Mutations in a Minibinder for a YqiA/YcfP-Family Hydrolase

One arginine stands out on the surface considered here. It belongs to a YqiA/YcfP-family alpha/beta-fold hydrolase from Zhongshania, and it sits near the end of a target helix, close to a short strand made mostly of greasy residues. The binder was a minibinder of 79 residues. All structures were modelled, and all binding effects were predicted from those modelled interfaces; nothing was measured.

Target sequence: MKVIFSHGLESGPWGSKIKYLASIAIEMGWDVDSIDYSGIRNPDDRVNKLLEYLNQEKQPFLLCGSSMGGYVSVVASKYKKPLALFLMAPALYLPGYREQIFAPNGRVTIIHGVSDDVVPFENSQRFVREHLETELHLIESDHRLNDSLEVVGKVFKHVLENLSQADKN
Starting binder sequence: MAGLRLIRKFEYGGKTVYVYRPEDDPDVEIAFIDEEEGRPAKAVVTYVQKDRVLILQIFSREDLEVALRLINELIRARR

The arginine is Arg129. In the starting design, binder Glu65 formed a salt bridge with it, binder Arg61 hydrogen-bonded to its backbone, and binder Leu64 and Leu68 packed against it. Beside this helix, the backbone of the binder's strand 4 (Val44, Thr46 and Val48) bonded with the backbone of target Leu136 and Leu138. Each design below changed the template, meaning the best design so far, and was compared with it.

1. Design 1 carried p.Ile58Val, on strand 5 of the binder. The p.Ile58Val variant looked like a better binder than the template in the predictions. Ile58 had made no lasting contact with the target, whereas Val58 packed on Val128 and Leu132 and its backbone bonded with that of Glu133. The binder also settled differently: Asp51 now reached Val151 and Lys154, and Arg52 reached Glu140, while strand 4 gave up contacts with Leu132 and Leu136. The smaller side chain may have suited this closer position, though the contacts do not prove it. This design became the template.

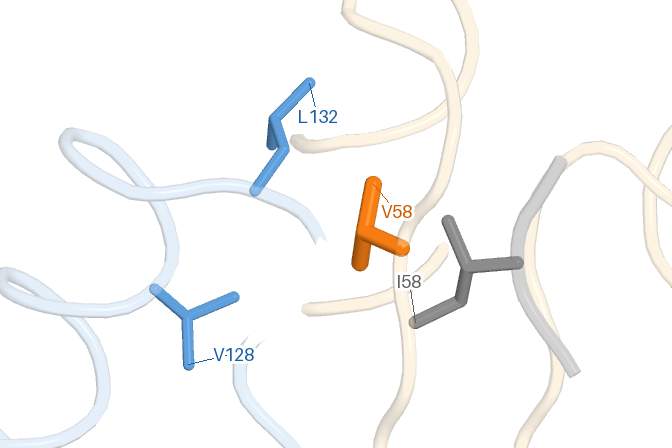
Close-up of p.Ile58Val, with the old side chain in gray, the new one in orange and target residues Val128 and Leu132 in blue. The close-ups each come from a single predicted structure, whose polar contacts are dashed; only those that persist from model to model count as bonds in the text.

2. Design 2 combined p.Val48Thr on strand 4 with p.Leu56Phe on strand 5. Predicted change in binding for the pair: none to speak of. In the template, Leu56 packed on target Leu136 and bonded with it through the backbone, while Val48 stood clear. In the new pose Phe56 lost its contact, and Thr48 packed on Ile139 and bonded through its backbone with Leu138 and Glu140. Strand 4 regained Leu132 and Leu136, but Asp51 and Arg52 lost their partners. The gains and losses probably offset each other. The template stayed as it was.

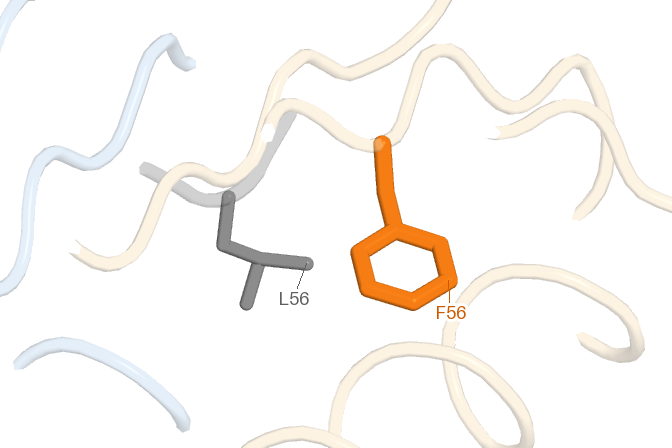
Close-up of p.Leu56Phe, with the old binder laid onto the new pose; no target residue is close enough to be drawn.

3. Design 3 paired p.Lys50Arg, in the loop before strand 5, with p.Arg52Leu at the start of that strand. Honestly, the double mutant looked like a large step backward, as far as the predictions go. Lys50 had sat near target Lys154, a like charge, and Arg50 touched nothing steadily. Arg52 had packed on Glu140 and formed a salt bridge with it; Leu52 did neither. The binder moved again, and Asp51 lost Val151 and Lys154. Leucine has no charge to offer Glu140, which probably hurt, but the two mutations were not tested apart. The template was kept.

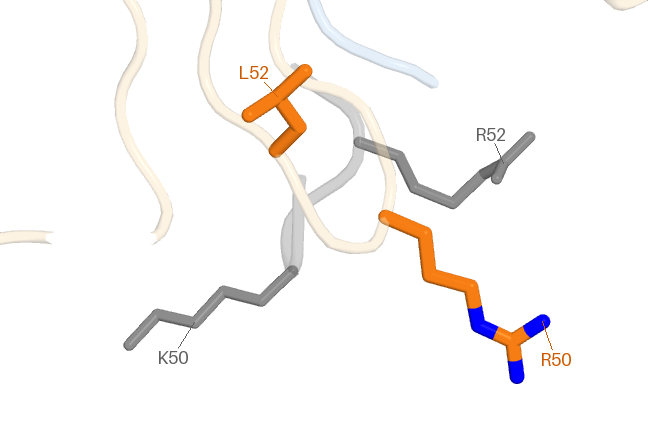
Close-up of p.Arg52Leu and p.Lys50Arg, with the old binder laid onto the new pose; no target residue is close enough to be drawn.

4. Design 4 brought together p.Asp51Glu, p.Leu54Ile, p.Leu56Lys and p.Leu64Glu. What the four mutations did, basically, was reduce predicted binding, and by a wide margin. In the template, Asp51 paired with Lys154, the backbones of residues 54 and 56 bonded with those of Leu138 and Leu136, and Leu64, on helix 1, packed on Arg129 and Leu132. With the mutations, the model found no placement it could trust. A likely contributor was the charge put at positions 56 and 64, where leucines had packed on greasy neighbors, though no single change can be blamed. The template was unchanged.

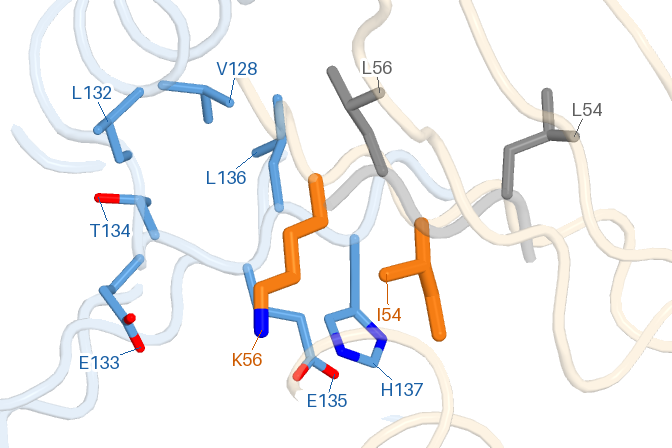
Close-up of p.Leu56Lys and p.Leu54Ile, with target residues Val128, Leu132, Glu133, Thr134, Glu135, Leu136 and His137.

5. Design 5 carried p.Gln57His alone, on strand 5. The variant was predicted to engage the target less strongly than the template did. Gln57 had packed on target Glu135. His57 kept that contact, added packing on Glu133 and hydrogen-bonded to the backbone of Glu133, while Arg61 picked up Leu132. On paper the interface had gained, so the contacts do not explain the loss. The template still carried Gln57.

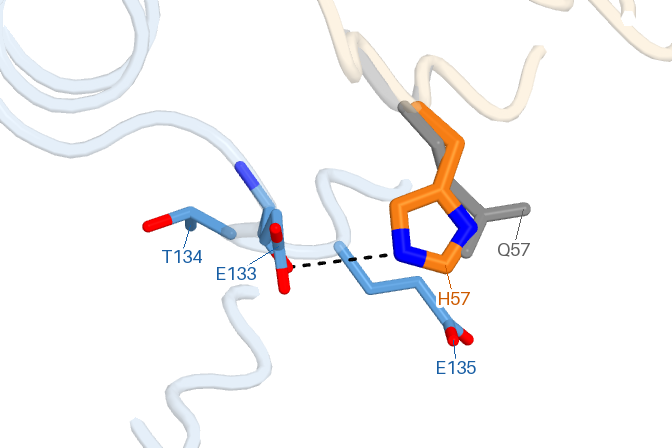
Close-up of p.Gln57His, with target residues Glu133, Thr134 and Glu135.

6. Design 6 joined p.Leu56Ile and p.Val58Phe, both on strand 5. The double variant looked like a far worse binder than the template, by prediction. Ile56 lost the packing and backbone bond that Leu56 had made with Leu136. Phe58 only grazed Leu132, where Val58 had packed on Val128 and Leu132. The binder slid back toward strand 4, with Thr46 bonding to Leu136 and Leu138 through its backbone, and the contacts of Asp51 and Arg52 disappeared. Phenylalanine may simply have been too large for the place valine held, but the pair was never separated. The template stood.

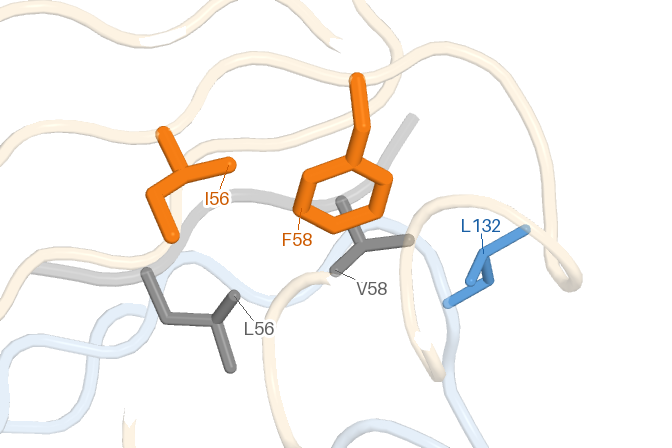
Close-up of p.Val58Phe and p.Leu56Ile, with the old binder laid onto the new pose and target residue Leu132.

7. Design 7 changed two leucines on helix 1, with p.Leu64Val and p.Leu68Ile. Predicted change in binding for the pair: an increase. Val64 still packed on Arg129 but gave up Leu132, and Ile68 kept both Gln125 and Arg129. Elsewhere, Leu56 gained packing on Val128, and Glu65 packed on Arg129. Both new side chains stayed greasy, which probably helped preserve the packing, but which of them mattered cannot be told. Both were carried forward in the new template.

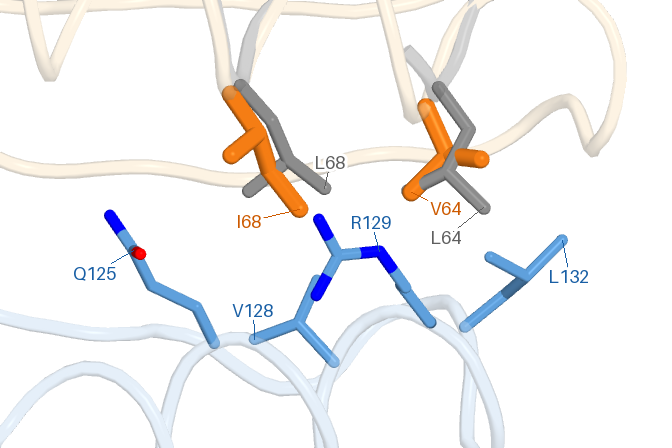
Close-up of p.Leu68Ile and p.Leu64Val, with target residues Gln125, Val128, Arg129 and Leu132.

8. Design 8 held p.Leu56Phe, p.Glu65Asp, p.Ile71Arg and p.Ile75Leu. Honestly, this mutant looked like a big step backward in the predictions. In the template, Leu56 packed on Val128 and Leu136, Glu65 held its salt bridge with Arg129, Ile71 packed on Leu138, and Ile75 packed on Val114 and Phe121. No reliable pose emerged for the mutant. Putting a charged arginine against greasy Leu138 was probably unfavorable, but the four changes cannot be told apart. The template did not change.

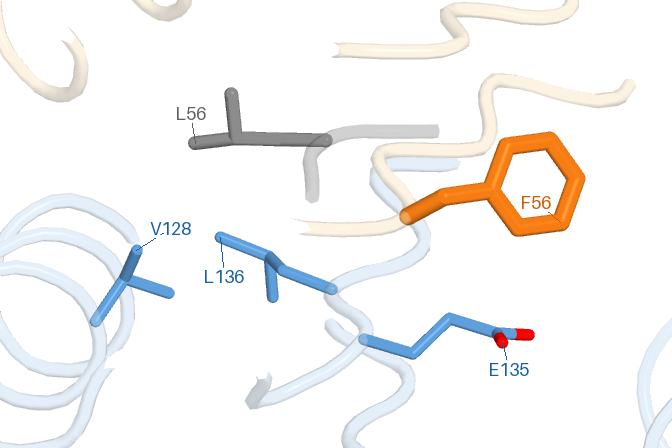
Close-up of p.Leu56Phe, with the variant laid onto the earlier design's pose and target residues Val128, Glu135 and Leu136.

9. Design 9 combined p.Arg52Phe, p.Val53Ala and p.Ile55Val on strand 5 with p.Glu65Ala on helix 1. What this set did, basically, was cut predicted binding sharply. Arg52 had paired with Glu140 and Glu65 with Arg129, while Val53 packed on Ile139 and Ile55 on His137. Again the model could not place the binder with confidence. Two salt bridges had lost their binder half, a plausible cause, although the two smaller side chains may have added to it. The template was retained.

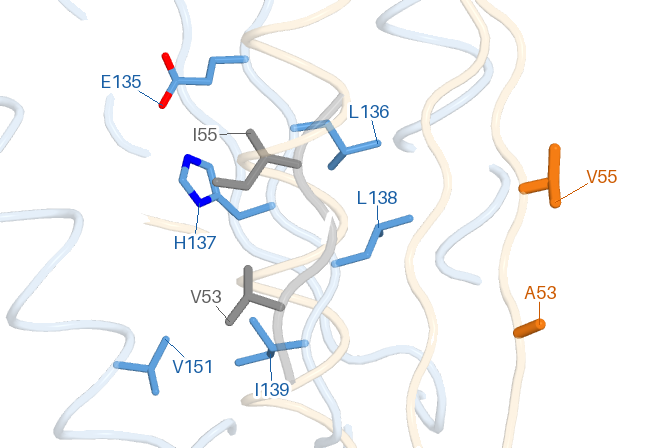
Close-up of p.Ile55Val and p.Val53Ala, with the variant laid onto the earlier design's pose and target residues Glu135, Leu136, His137, Leu138, Ile139 and Val151.

10. Design 10 carried p.Val53Gln alone. The variant was predicted to engage the target about as strongly as the template did. Val53 had packed on Ile139; Gln53 kept that packing and added a hydrogen bond to His137. Its polar end perhaps made up for the greasy surface lost. The template kept Val53.

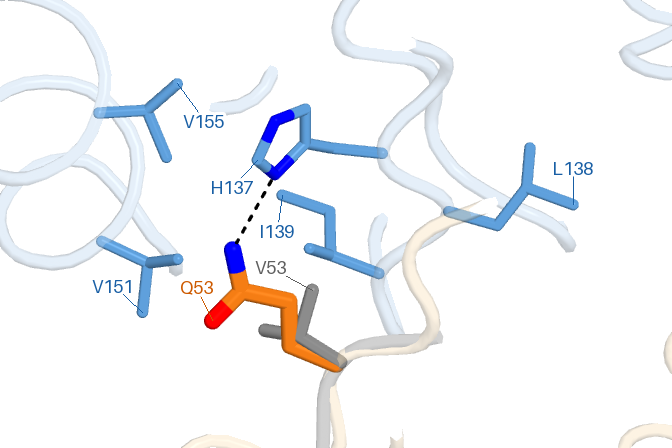
Close-up of p.Val53Gln, with target residues His137, Leu138, Ile139, Val151 and Val155.

11. Design 11 carried p.Ile71Met alone, on helix 1. It looked like neither a better nor a worse binder than the template, so far as could be predicted. Met71 packed on Leu138 just as Ile71 had. Val64 gained Leu132, and Arg78 lost its packing on Glu140. One greasy side chain had replaced another, which fits the small effect. The template kept Ile71.

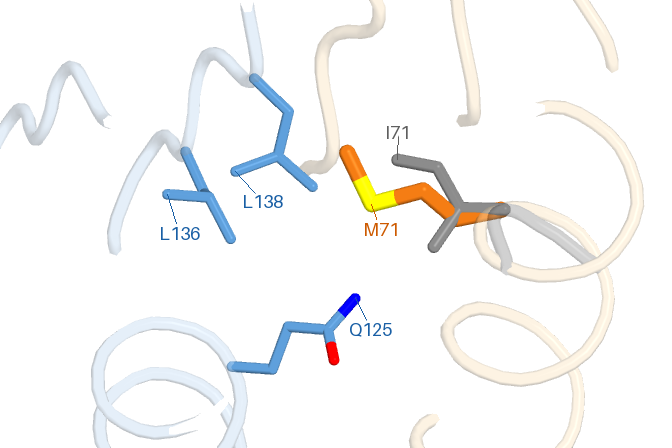
Close-up of p.Ile71Met, with target residues Gln125, Leu136 and Leu138.

12. Design 12 put p.Val53Gln and p.Ile71Met together with p.Ala2Arg and p.Arg78Ile. Predicted change in binding for the set: an increase. Gln53 again bonded to His137, and Met71 now packed on both Leu136 and Leu138. Arg78 had paired with Glu140; Ile78 instead packed on Val114 and Ile139, a greasy match that may have helped. Arg52 exchanged its salt bridge with Glu140 for a backbone bond to the same residue. Arg2 touched nothing steadily. Gln53 and Met71 had each been neutral alone, so the gain came from the other changes or from the combination. All four entered the new template.

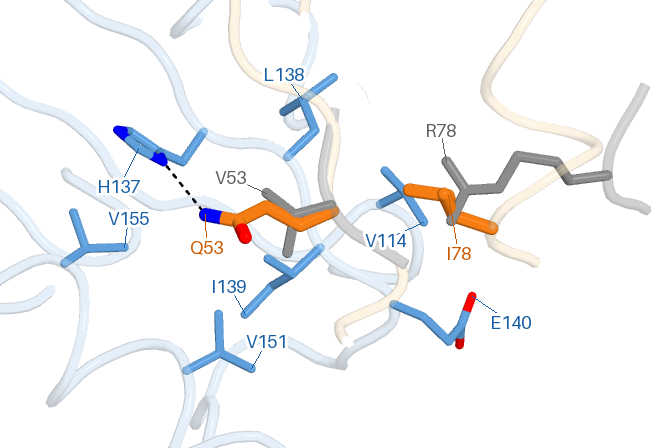
Close-up of p.Val53Gln and p.Arg78Ile, with target residues Val114, His137, Leu138, Ile139, Glu140, Val151 and Val155.

13. Design 13 held p.Lys9Ser, p.Asp63Ala, p.Ile68Leu and p.Met71Gln. Honestly, the mutant looked like a wash in the predictions. Residues 9 and 63 had no lasting target contact before or after. Leu68 kept Gln125 and Arg129. Gln71 gave up Leu136, held Leu138 and hydrogen-bonded to Gln125, while Leu56 and Val58 lost some packing. The new polar bond may have offset those losses. The template remained in place.

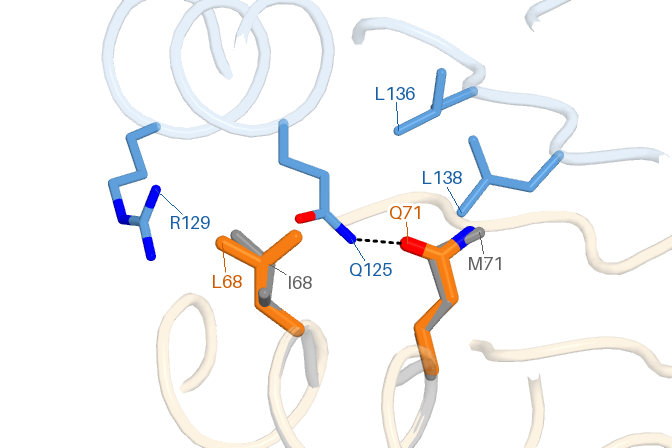
Close-up of p.Met71Gln and p.Ile68Leu, with target residues Gln125, Arg129, Leu136 and Leu138.

14. Design 14 carried p.Lys15His, on strand 2. What it did, basically, was leave predicted binding about as it was. Neither side chain had a steady contact with the target, which probably explains the result. The template kept Lys15.

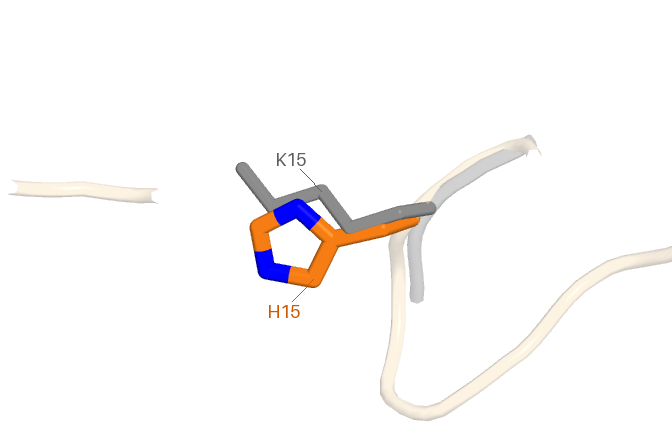
Close-up of p.Lys15His; no target residue is close enough to be drawn.

15. Design 15 carried p.Val28Thr, on strand 3. The variant was predicted to engage the target about as strongly as the template did. Residue 28 also lay away from the interface, whether valine or threonine, so little effect was to be expected. The template kept Val28.

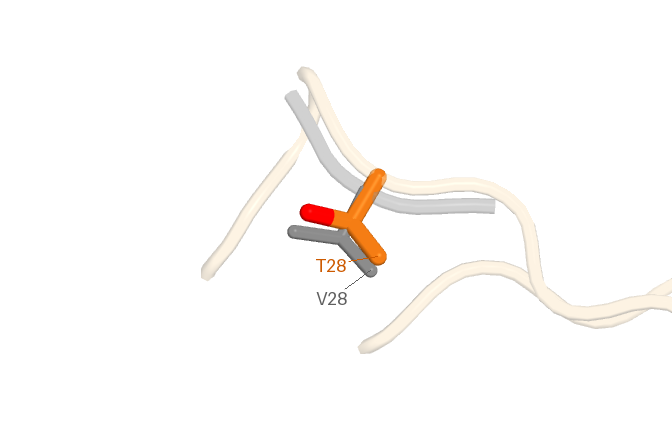
Close-up of p.Val28Thr; no target residue is close enough to be drawn.

The best design overall was therefore design 12, predicted to bind far better than the starting design.

Final binder sequence: MRGLRLIRKFEYGGKTVYVYRPEDDPDVEIAFIDEEEGRPAKAVVTYVQKDRQLILQVFSREDVEVAIRLMNELIRAIR

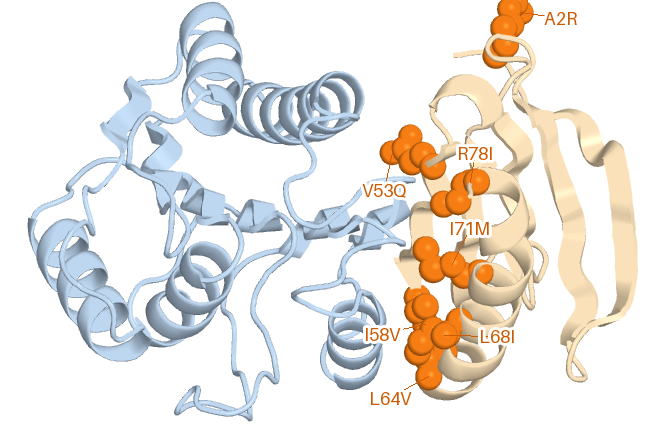
The whole final complex, with the target in pale blue, the binder in pale orange and the side chains that differ from the start as orange spheres.

What did this target want from a binder? The predictions favored a strand 5 whose backbone paired with target Leu136 and Leu138. Within it, valine at 58 was preferred to isoleucine, and glutamine at 57 to histidine, each in a single-mutation test. Leucine at 56 was never improved upon by phenylalanine, isoleucine or lysine, though those always came with other changes. Position 53 accepted valine or glutamine equally.

On helix 1, the predictions favored greasy side chains at 64, 68, 75 and 78, facing Arg129, Gln125, Val114 and their neighbors. Position 71 took isoleucine or methionine equally, and glutamine was tolerated in a group. Glu65 matched the charge of Arg129, and both designs that replaced it fell sharply, as did both that replaced Arg52, which lay against Glu140. Asp51 likewise suited Lys154.

The changes to avoid, with the doubt that grouped mutations leave, were charges at 56, 64 and 71, a bulky ring at 58, and the loss of Arg52 or Glu65. Changes at 15 and 28, far from the target, were predicted to matter little.